# What Does an Archaeal SH3 Domain-Containing Protein Want from a Minibinder?

The target is an SH3 domain-containing protein from unclassified Candidatus Bathyarchaeota.

Target sequence: MKRQRYRVVKEHRASFPYAMLASEGDEVTVGREDPEMPGWYWCKDGRGIEMWVPSTHLAIDGKKGKFTQDYNSTELDAAVGETVQRLGESLGWIECLNGQWRYGWIPLPKLEHLD

Starting binder: QSAAERFERAGAQLRAFFEASVAKGESIDSLRKYLKKTLKKMLKGEDPKKVEDFFENMMKEWIEALQ

This is the structural model for those sequences.
């Protein structure tokens, strides 16, 4: 599978100083949906971490959620002109790996597709 | 993707989480157990000895980087 590449066209700084890490099958309590970003839910995991989780990664039943795939909420700080590889995509965000092996999500509007 | 690439991608993801968690004040001891369990899940199907060695080497590197 070919990895798609993007160029950073707007600076990104992580919105949270902490992260959620989950494996497929892990459970969360599902709270409010983000009114501006449909499909993103404020969840609380078994370690007490509260974070936005995309519905693409959850099977939701009321206030109960179960991860349908692994999830890492870490965002990638990025400067204009950097190149990143796409590892995945979810609801307007690109899961990225940069040339220095740094991992994280960047909003798609901050990226320009190169391939 | 190659096995080496799979390991490096998993390591990059866990490093990001490790750094954020330490910055939030979580203890390295509590993180070690959780990260090891998570890495084993991420690398399901790979040689368990290689996974264990990879985990120990990257934890050593990350802890040294904090000093």
């Amino acid at each position: 599978m070919k990895r798609q590449r993007y160029r950073v066209v707007k600076e990104h700084r992580a919105s949270f100083p902490y992260a959620m890490l989950a494996s497929e099958g892990d459970e969360v309590t599902v709270g409010r949906e983000d009114p501006e970003m449909p499909g993103w839910y404020w969840c609380k995991d078994g370690r007490g971490i509260e974070m936005w989780v995309p519905s693409t990664h959850l099977a939701i039943d009321g206030k109960k959620g179960k991860f349908t795939q692994d999830y890492n909420s870490t965002e990638l700080d990025a400067a204009v002109g950097e190149t990143v590889q796409r590892l995945g995509e979810s609801l307007g965000w690109i899961e990225c790996l940069n040339g220095q092996w740094r991992y994280g999500w960047i909003p798609l509007p901050k990226l320009e597709h190169l391939d | 993707q190659s096995a080496a690439e799979r390991f490096e991608r998993a390591g990059a993801q866990l490093r990001a989480f490790f750094e954020a968690s330490v910055a939030k004040g979580e203890s390295i001891d509590s993180l070690r157990k959780y990260l090891k369990k998570t890495l084993k899940k991420m690398l399901k199907g790979e040689d368990p000895k290689k996974v264990e060695d990879f985990f120990e080497n990257m934890m050593k590197e990350w802890i040294e980087a904090l000093q």

Every structure and every binding effect described here is computed, not measured.

## The Tyr18 end of helix 1

Problem: Binder residue Lys24, near the end of helix 1, packs against the target's Tyr18. What happens with leucine in place of Lys24?

Solution: The mutation is predicted to be strongly harmful. The model can't settle on a placement for the mutant, so any new contacts are unknown, and the old contact alone doesn't explain so large a drop.

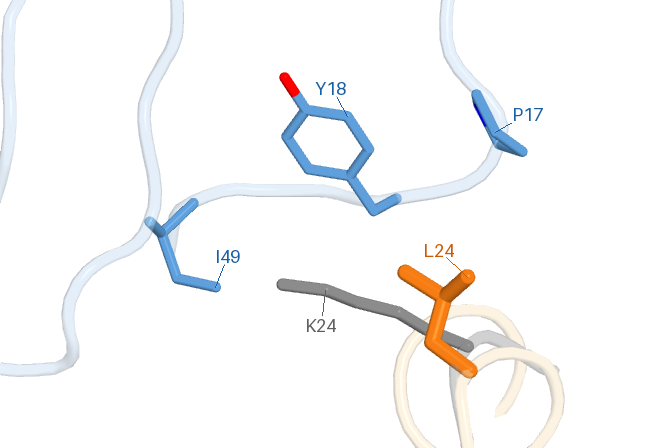
Leucine in place of Lys24 (orange, old side chain gray), laid onto the earlier pose near target residues Pro17, Tyr18 and Ile49 (blue). Each close-up shows one of several predicted models, with close polar atoms joined by dashes; only those that persist from model to model count as bonds in the text.

Problem: Four binder residues in the starting design change together: isoleucine in place of Gln1, glutamine in place of Glu8, leucine in place of Phe17 and isoleucine in place of Lys24. Gln1 hydrogen-bonds to the target's Arg3, Glu8 packs on Trp101, Phe17 covers Ala19, Met20 and Leu21, and Lys24 lies on Tyr18. Can the interface absorb all four?

Solution: By the model, this mutant is much less likely to bind, and its pose is too uncertain to read. Since the mutations came together, none can be singled out.

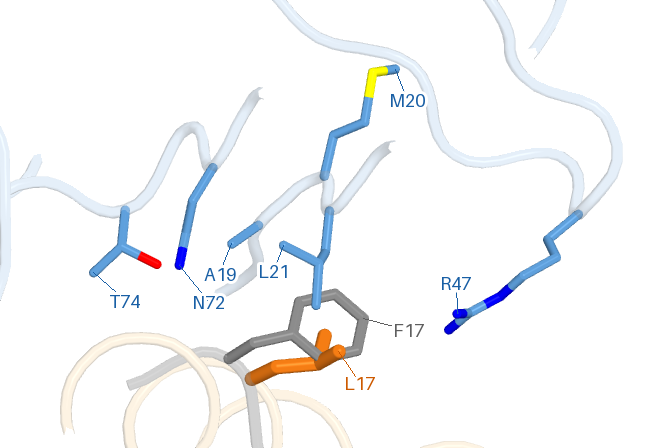
Leucine in place of Phe17, near target residues Ala19, Met20 and Leu21.

Problem: One turn before Lys24, the small Ala20 of the binder also packs on the target's Tyr18. Does valine in place of Ala20 use this spot better?

Solution: Yes: the mutation is predicted to be helpful, and the mutant becomes the best design so far. Val20 keeps Tyr18 and adds Pro17, while Gln1 loses its hydrogen bond to Arg3. The gain probably comes from valine's larger nonpolar surface.

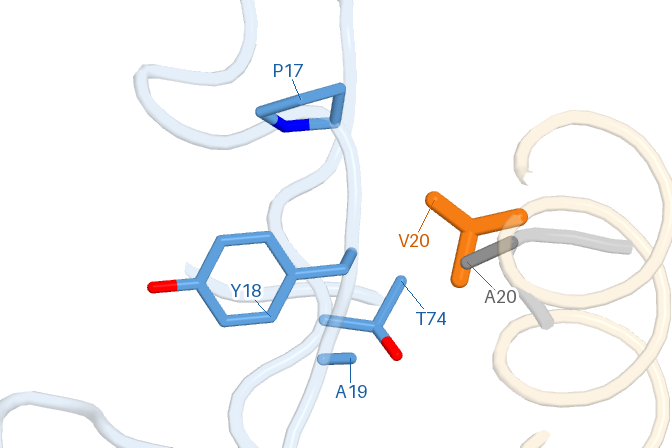
Valine in place of Ala20, near target residues Pro17 and Tyr18.

## The middle of helix 1

Problem: In the best design so far, Ala16 of the binder sits against the target's Thr74 and Tyr103. Would a polar side chain, asparagine in place of Ala16, find more to do there?

Solution: It does find more, yet the mutation is predicted to be strongly harmful. Asn16 hydrogen-bonds to Arg102 and to the backbone of Tyr103 and still packs on Thr74, but it no longer packs on Tyr103, and Val20 loses Pro17. Perhaps the new hydrogen bonds don't repay the cost of burying a polar group.

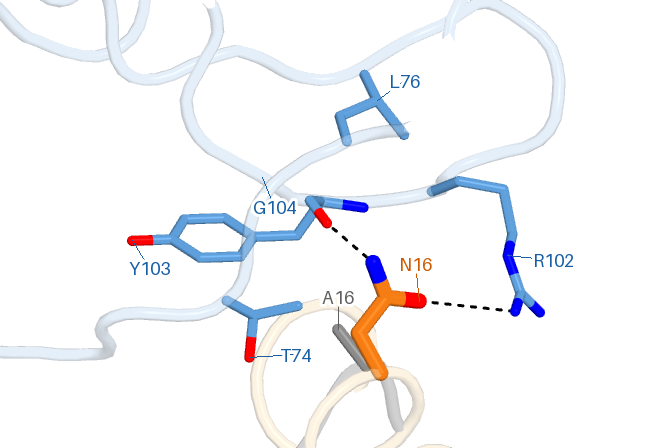
Asparagine in place of Ala16, near target residues Thr74, Arg102 and Tyr103.

Problem: The next mutant has asparagine in place of Gln13, histidine in place of Ala16, proline in place of Lys24 and tryptophan in place of Glu26. Gln13 packs on the target's Tyr103 and its backbone hydrogen-bonds to Asn72; Ala16 touches Thr74 and Tyr103, Lys24 touches Tyr18, and Glu26, in the loop after helix 1, forms a salt bridge with Arg47. Does the set work?

Solution: The model rates this mutant much less likely to bind and gives no dependable pose. Losing the negative charge opposite Arg47 may be part of the cost, but the four mutations can't be separated.

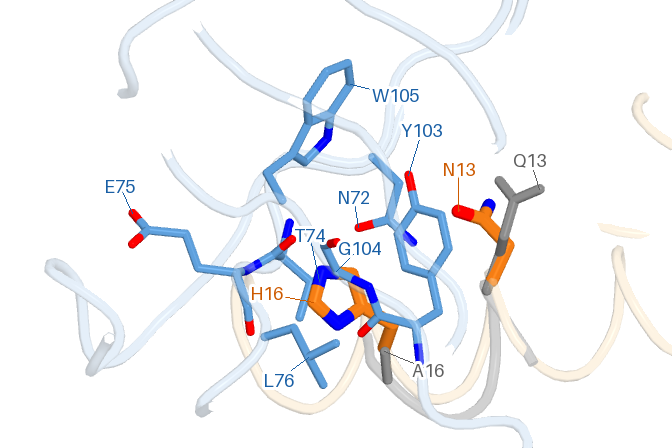
Asparagine in place of Gln13 and histidine in place of Ala16, laid onto the earlier pose near target residues Asn72, Thr74 and Tyr103.

Problem: Ala12 of the binder lies only loosely against the target's Leu97, Trp101 and Tyr103. Can isoleucine in place of Ala12 fill the space?

Solution: It can, but the predicted effect is neutral. Ile12 packs on Leu97 and Tyr103, and Arg9 gains a salt bridge with Glu95. Meanwhile Leu14 lets go of Leu21 and Val20 of Pro17, so gains and losses may roughly cancel. The best design so far stays as it was.

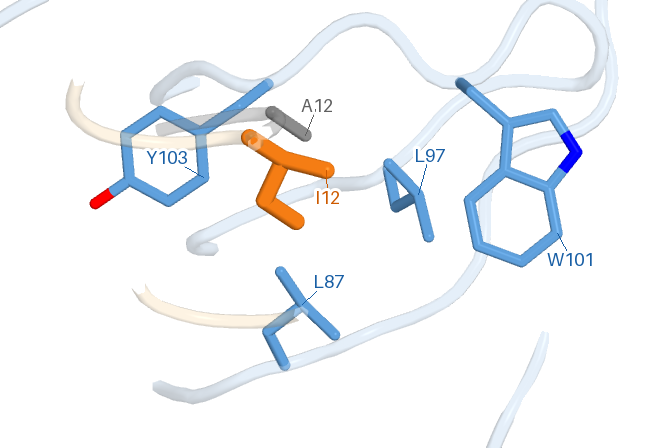
Isoleucine in place of Ala12, near target residues Leu97, Trp101 and Tyr103.

## Arg9, near Leu87 and Trp101

Problem: Arg9 of the binder makes only slight contact with the target's Gln85, Leu87 and Trp101. Is histidine in place of Arg9 a safe exchange?

Solution: Not by the model, which finds the mutant much less likely to bind and can't place it with confidence. Histidine is smaller and mostly uncharged at neutral pH, so arginine's size or charge may matter more than its few contacts suggest.

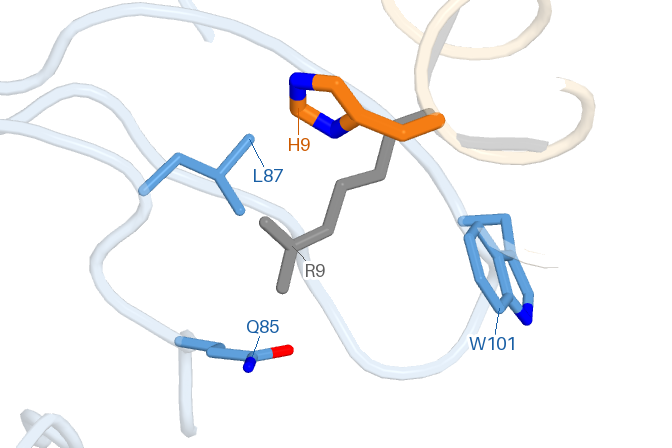
Histidine in place of Arg9, laid onto the earlier pose near target residues Gln85, Leu87 and Trp101.

Problem: Glutamine in place of the same Arg9 keeps a polar side chain but drops the charge. Is polarity enough beside Leu87 and Trp101?

Solution: Apparently not. This mutation too is predicted to be strongly harmful, again without a trustworthy pose. Glutamine is also shorter and uncharged, which fits the same inference.

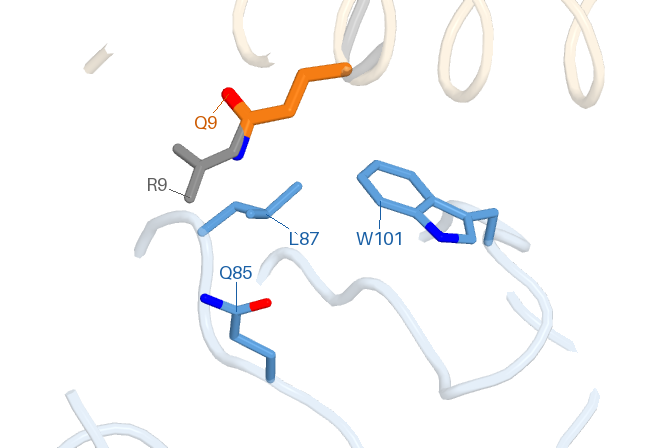
Glutamine in place of Arg9, laid onto the earlier pose near target residues Gln85, Leu87 and Trp101.

## From helix 1 to helix 2

Problem: Leucine in place of Gln13, tyrosine in place of Phe17, lysine in place of Leu31 and valine in place of Leu35 are made together. In the best design so far, Gln13 packs on the target's Tyr103 with a backbone hydrogen bond to Asn72, and Phe17 covers Ala19, Met20 and Leu21. On helix 2, Leu31 and Leu35 only graze Arg47 and Leu21. Is the sum favorable?

Solution: The mutant is predicted to be far worse. Leu13 adds Asp70 and Asn72 to its packing and keeps the backbone hydrogen bond, and Glu8 and Arg9 gain salt bridges with Arg3 and Glu95. But Tyr17 holds only Leu21, Val35 touches nothing steadily, Val20 loses Pro17 and Glu26 loses Arg47. Lys31 now sits near Arg47, and that like charge may contribute to the drop.

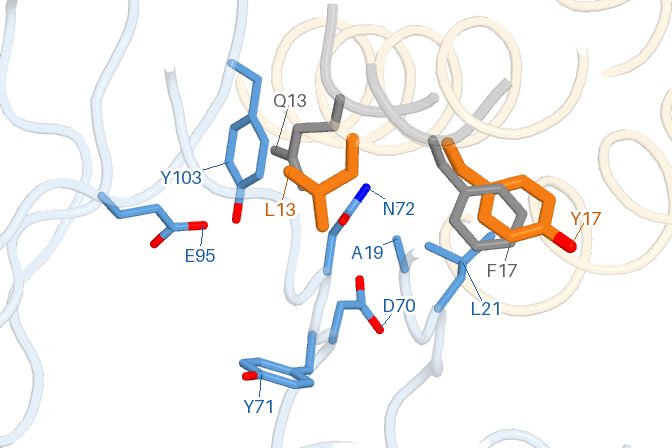
Leucine in place of Gln13 and tyrosine in place of Phe17, near target residues Leu21, Asp70, Asn72 and Tyr103.

Problem: Glu26 of the binder forms a salt bridge with the target's Arg47. Does aspartate in place of Glu26, with the same charge on a shorter side chain, do the same job?

Solution: The mutation is predicted to be harmless, though Asp26 only grazes Arg47 and the salt bridge is gone. The shorter side chain probably explains the lost contact; in this design, the model doesn't penalize it.

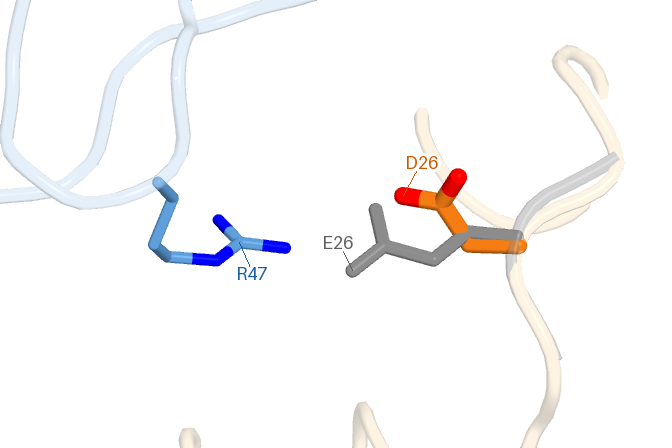
Aspartate in place of Glu26, near target residue Arg47.

Problem: Glu8 of the binder packs on the target's Trp101. Does it matter if a nonpolar side chain does this instead, with leucine in place of Glu8?

Solution: Hardly at all, by the model: the mutant is about as likely to bind as before. Leu8 still packs on Trp101, which a nonpolar side chain should suit.

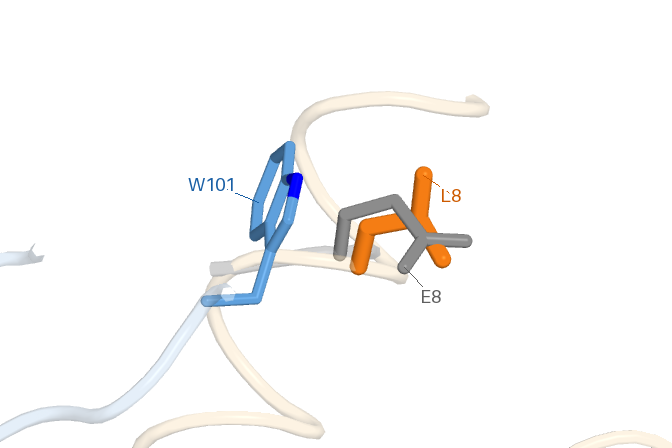
Leucine in place of Glu8, near target residue Trp101.

Problem: Met42, on helix 2 of the binder, barely reaches the target's Asp70. Can histidine in place of Met42 make more of this edge?

Solution: His42 does make more contacts, hydrogen-bonding to Ser23 and packing on Ser23 and Asp70. Even so, the predicted effect on binding is negligible, and the contacts don't show why.

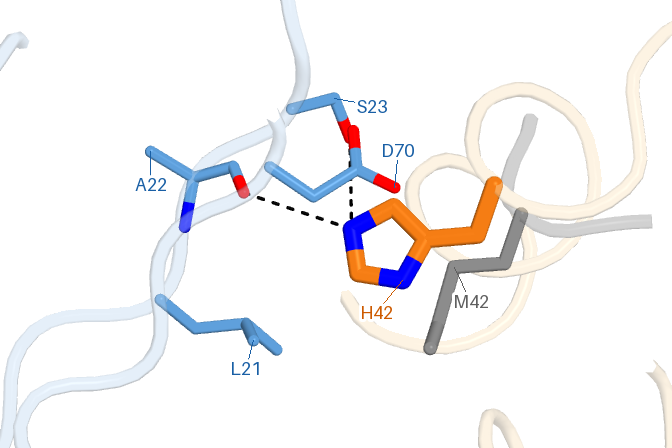
Histidine in place of Met42, near target residues Ser23 and Asp70.

## Helix 1 and its neighbors, several at a time

Problem: Now glutamate replaces Gln13, asparagine replaces Glu19, alanine returns in place of Val20 and isoleucine replaces Leu35. Gln13 packs on the target's Tyr103 and its backbone hydrogen-bonds to Asn72, Glu19 has a salt bridge with Arg102, Val20 packs on Pro17 and Tyr18, and Leu35 lies loosely by Leu21. Does the interface hold?

Solution: The model says the mutant is much less likely to bind and offers no firm pose. Removing the charge that pairs with Arg102 is one plausible cost, but the group hides each mutation's share.

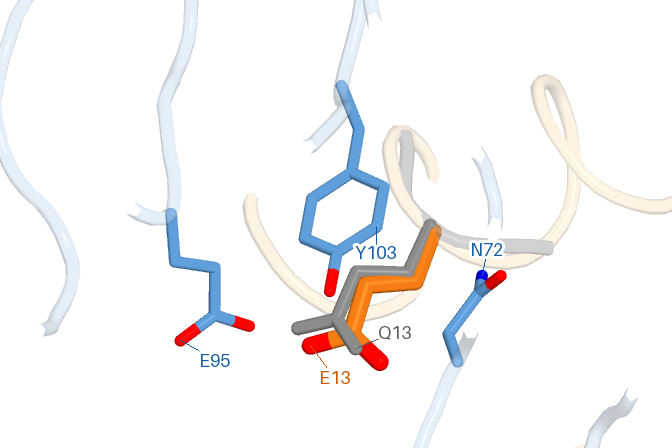
Glutamate in place of Gln13, near target residues Asn72, Glu95 and Tyr103.

Problem: Another group puts methionine in place of Gln13, lysine in place of Val20, leucine in place of Lys24 and phenylalanine in place of Tyr34. The old residues at 13, 20 and 24 touch the target as before, while Tyr34, on helix 2, packs on Leu21 and Arg47 and hydrogen-bonds to the backbone of Leu21. Do these four work together?

Solution: They are predicted to be helpful as a set, and this mutant is the new best design so far. Met13 packs on Leu21, Asp70, Tyr71, Asn72 and Tyr103 and keeps the backbone hydrogen bond. Lys20 hydrogen-bonds to the backbone of Phe16 and packs on Tyr18, as does Leu24. Phe34 keeps its packing but not the hydrogen bond. Glu8 and Arg9 gain salt bridges with Arg3 and Glu95. Methionine's larger nonpolar surface may help, but no mutation is isolated, and leucine at 24 did badly alone in the starting design.

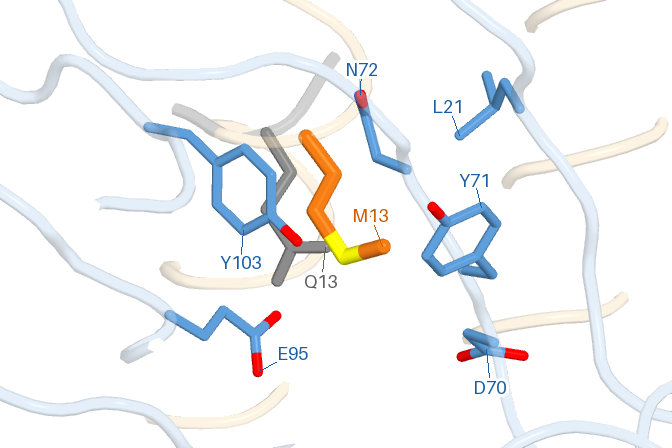
Methionine in place of Gln13, near target residues Leu21, Asp70, Tyr71, Asn72 and Tyr103.

## Position 12 and the loop, in the new background

Problem: Ala12 of the binder now packs on the target's Trp101. Does leucine in place of Ala12 improve on it?

Solution: The change is predicted to be neutral. Leu12 packs on Leu97 and Tyr103 instead, Arg9 hydrogen-bonds to the backbone of Leu87, and Leu24 reaches Pro17. In exchange, Glu8 loses its packing on Leu97, Arg9 its packing on Leu87, and Arg15 its hydrogen bond to the backbone of Gln100. As with isoleucine, added bulk seems to trade contacts rather than add to them.

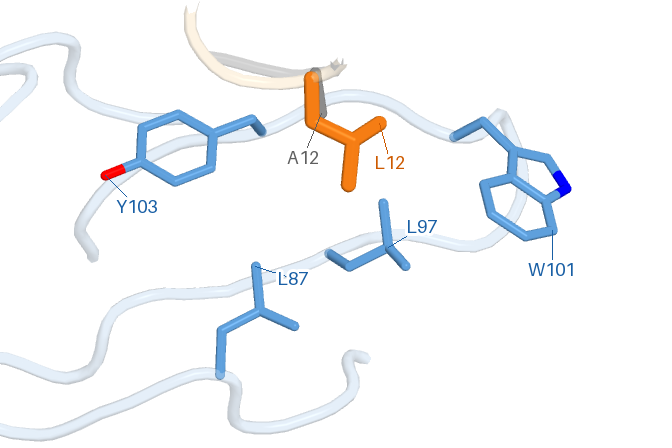
Leucine in place of Ala12, near target residues Leu97, Trp101 and Tyr103.

Problem: Glu26 still pairs with the target's Arg47. Is aspartate in place of Glu26 tolerated in this design too?

Solution: Here the same mutation is predicted to be strongly harmful, with no reliable pose. The shorter side chain may reach Arg47 less well, but that doesn't explain why the earlier design tolerated it.

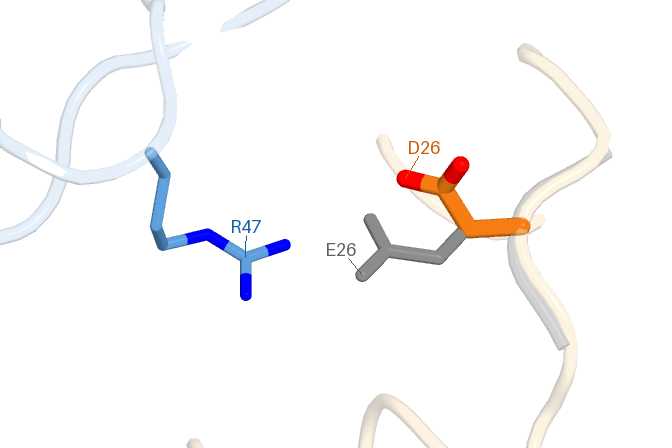
Aspartate in place of Glu26, laid onto the earlier pose near target residue Arg47.

Problem: Isoleucine in place of Ala12, glutamine in place of Met13, proline in place of Lys20 and lysine in place of Ala23 come together. Ala12 touches Trp101, Met13 has its five packing partners, Lys20 holds Phe16 and Tyr18, and Ala23 touches nothing on the target. What does the group do?

Solution: The mutant is less likely to bind, by the model, a plain rather than a large loss. Ile12 packs on Leu97 and Tyr103, but Gln13 packs only on Tyr103, keeping its backbone hydrogen bond, and Pro20 just grazes Pro17. Lys23 remains idle. The lost packing at 13 and 20 fits the result without proving which change matters.

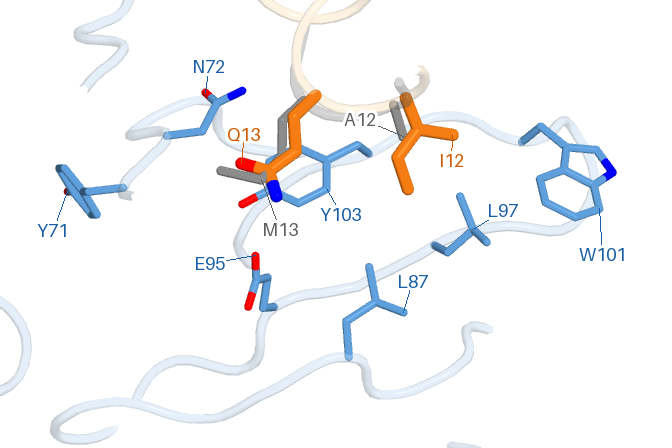
Glutamine in place of Met13 and isoleucine in place of Ala12, near target residues Asn72, Leu97, Trp101 and Tyr103.

Problem: Proline in place of Ala12 tests the same binder position, which packs on the target's Trp101, with a very different residue. Can helix 1 take it?

Solution: The mutation is predicted to be strongly harmful. The whole pose shifts, Pro12 has no steady contact, and Glu8 loses both Arg3 and Leu97. Proline fits poorly inside a helix, which is the likely reason.

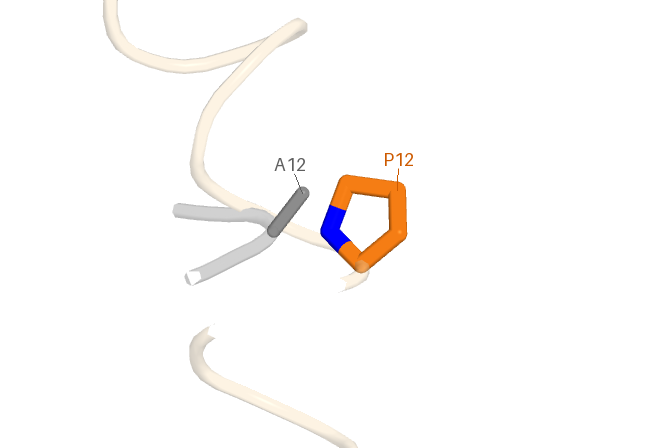
Proline in place of Ala12, with the old binder laid onto the new pose and no target residue close enough to be drawn.

Problem: The next mutant has serine in place of Met13, isoleucine in place of Arg15, asparagine in place of Phe17 and leucine in place of Glu26. Met13 and Phe17 pack around the target's Leu21, Arg15 hydrogen-bonds to the backbone of Gln100 and Trp101, and Glu26 pairs with Arg47. Can the interface spare them?

Solution: The model rates the mutant much less likely to bind and can't place it firmly. Two large nonpolar side chains give way to small polar ones, a plausible cost, though the four can't be told apart.

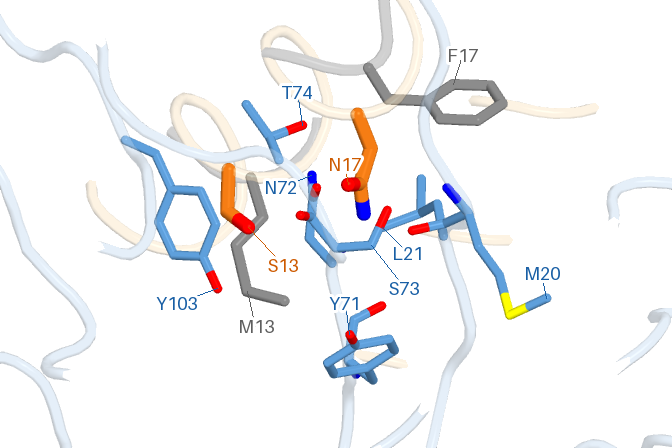
Serine in place of Met13 and asparagine in place of Phe17, laid onto the earlier pose near target residues Met20, Leu21, Asn72 and Tyr103.

## The final design

The best design overall is the mutant with Met13, Lys20, Leu24 and Phe34, predicted to be far better than the starting binder.

Final binder: QSAAERFERAGAMLRAFFEKSVALGESIDSLRKFLKKTLKKMLKGEDPKKVEDFFENMMKEWIEALQ

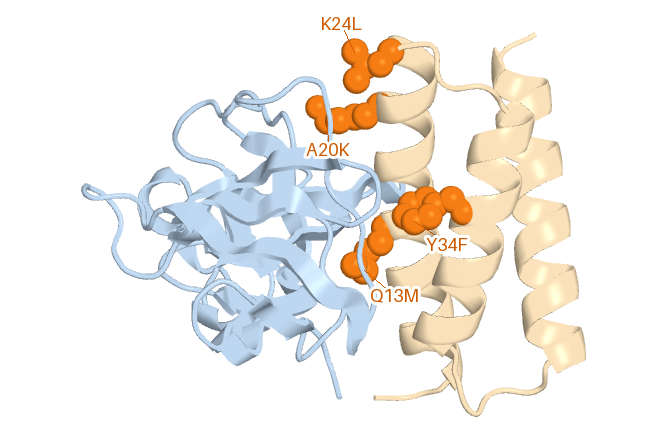
The whole final complex, target pale blue and binder pale orange, with the side chains that differ from the start as orange spheres.

## What this target wants from a binder

The predictions favor a helix 1 that carries most of the interface. Its clearest demand is arginine at 9, where histidine and glutamine each fail alone. Position 16 wants small, nonpolar alanine: asparagine fails alone despite new hydrogen bonds. Position 12 accepts alanine, isoleucine or leucine, but not proline.

Other lessons are less certain. Methionine at 13 and phenylalanine at 17 give broad nonpolar packing around Leu21, but their replacements were tested only in groups. At 20, valine beats alanine on its own, and lysine belongs to the best set. Leucine at 24 seems to depend on its surroundings. Glutamate at 26, facing Arg47, is the safer choice, since aspartate is tolerated in one design and not in another. Positions 8 and 42 look more forgiving, at least toward leucine and histidine respectively.

What to avoid, by the same predictions, is proline at 12, a polar side chain at 16 and loss of arginine at 9. It also seems wise to keep positive charge away from Arg47, and not to count a new contact as a gain until the whole interface has been weighed.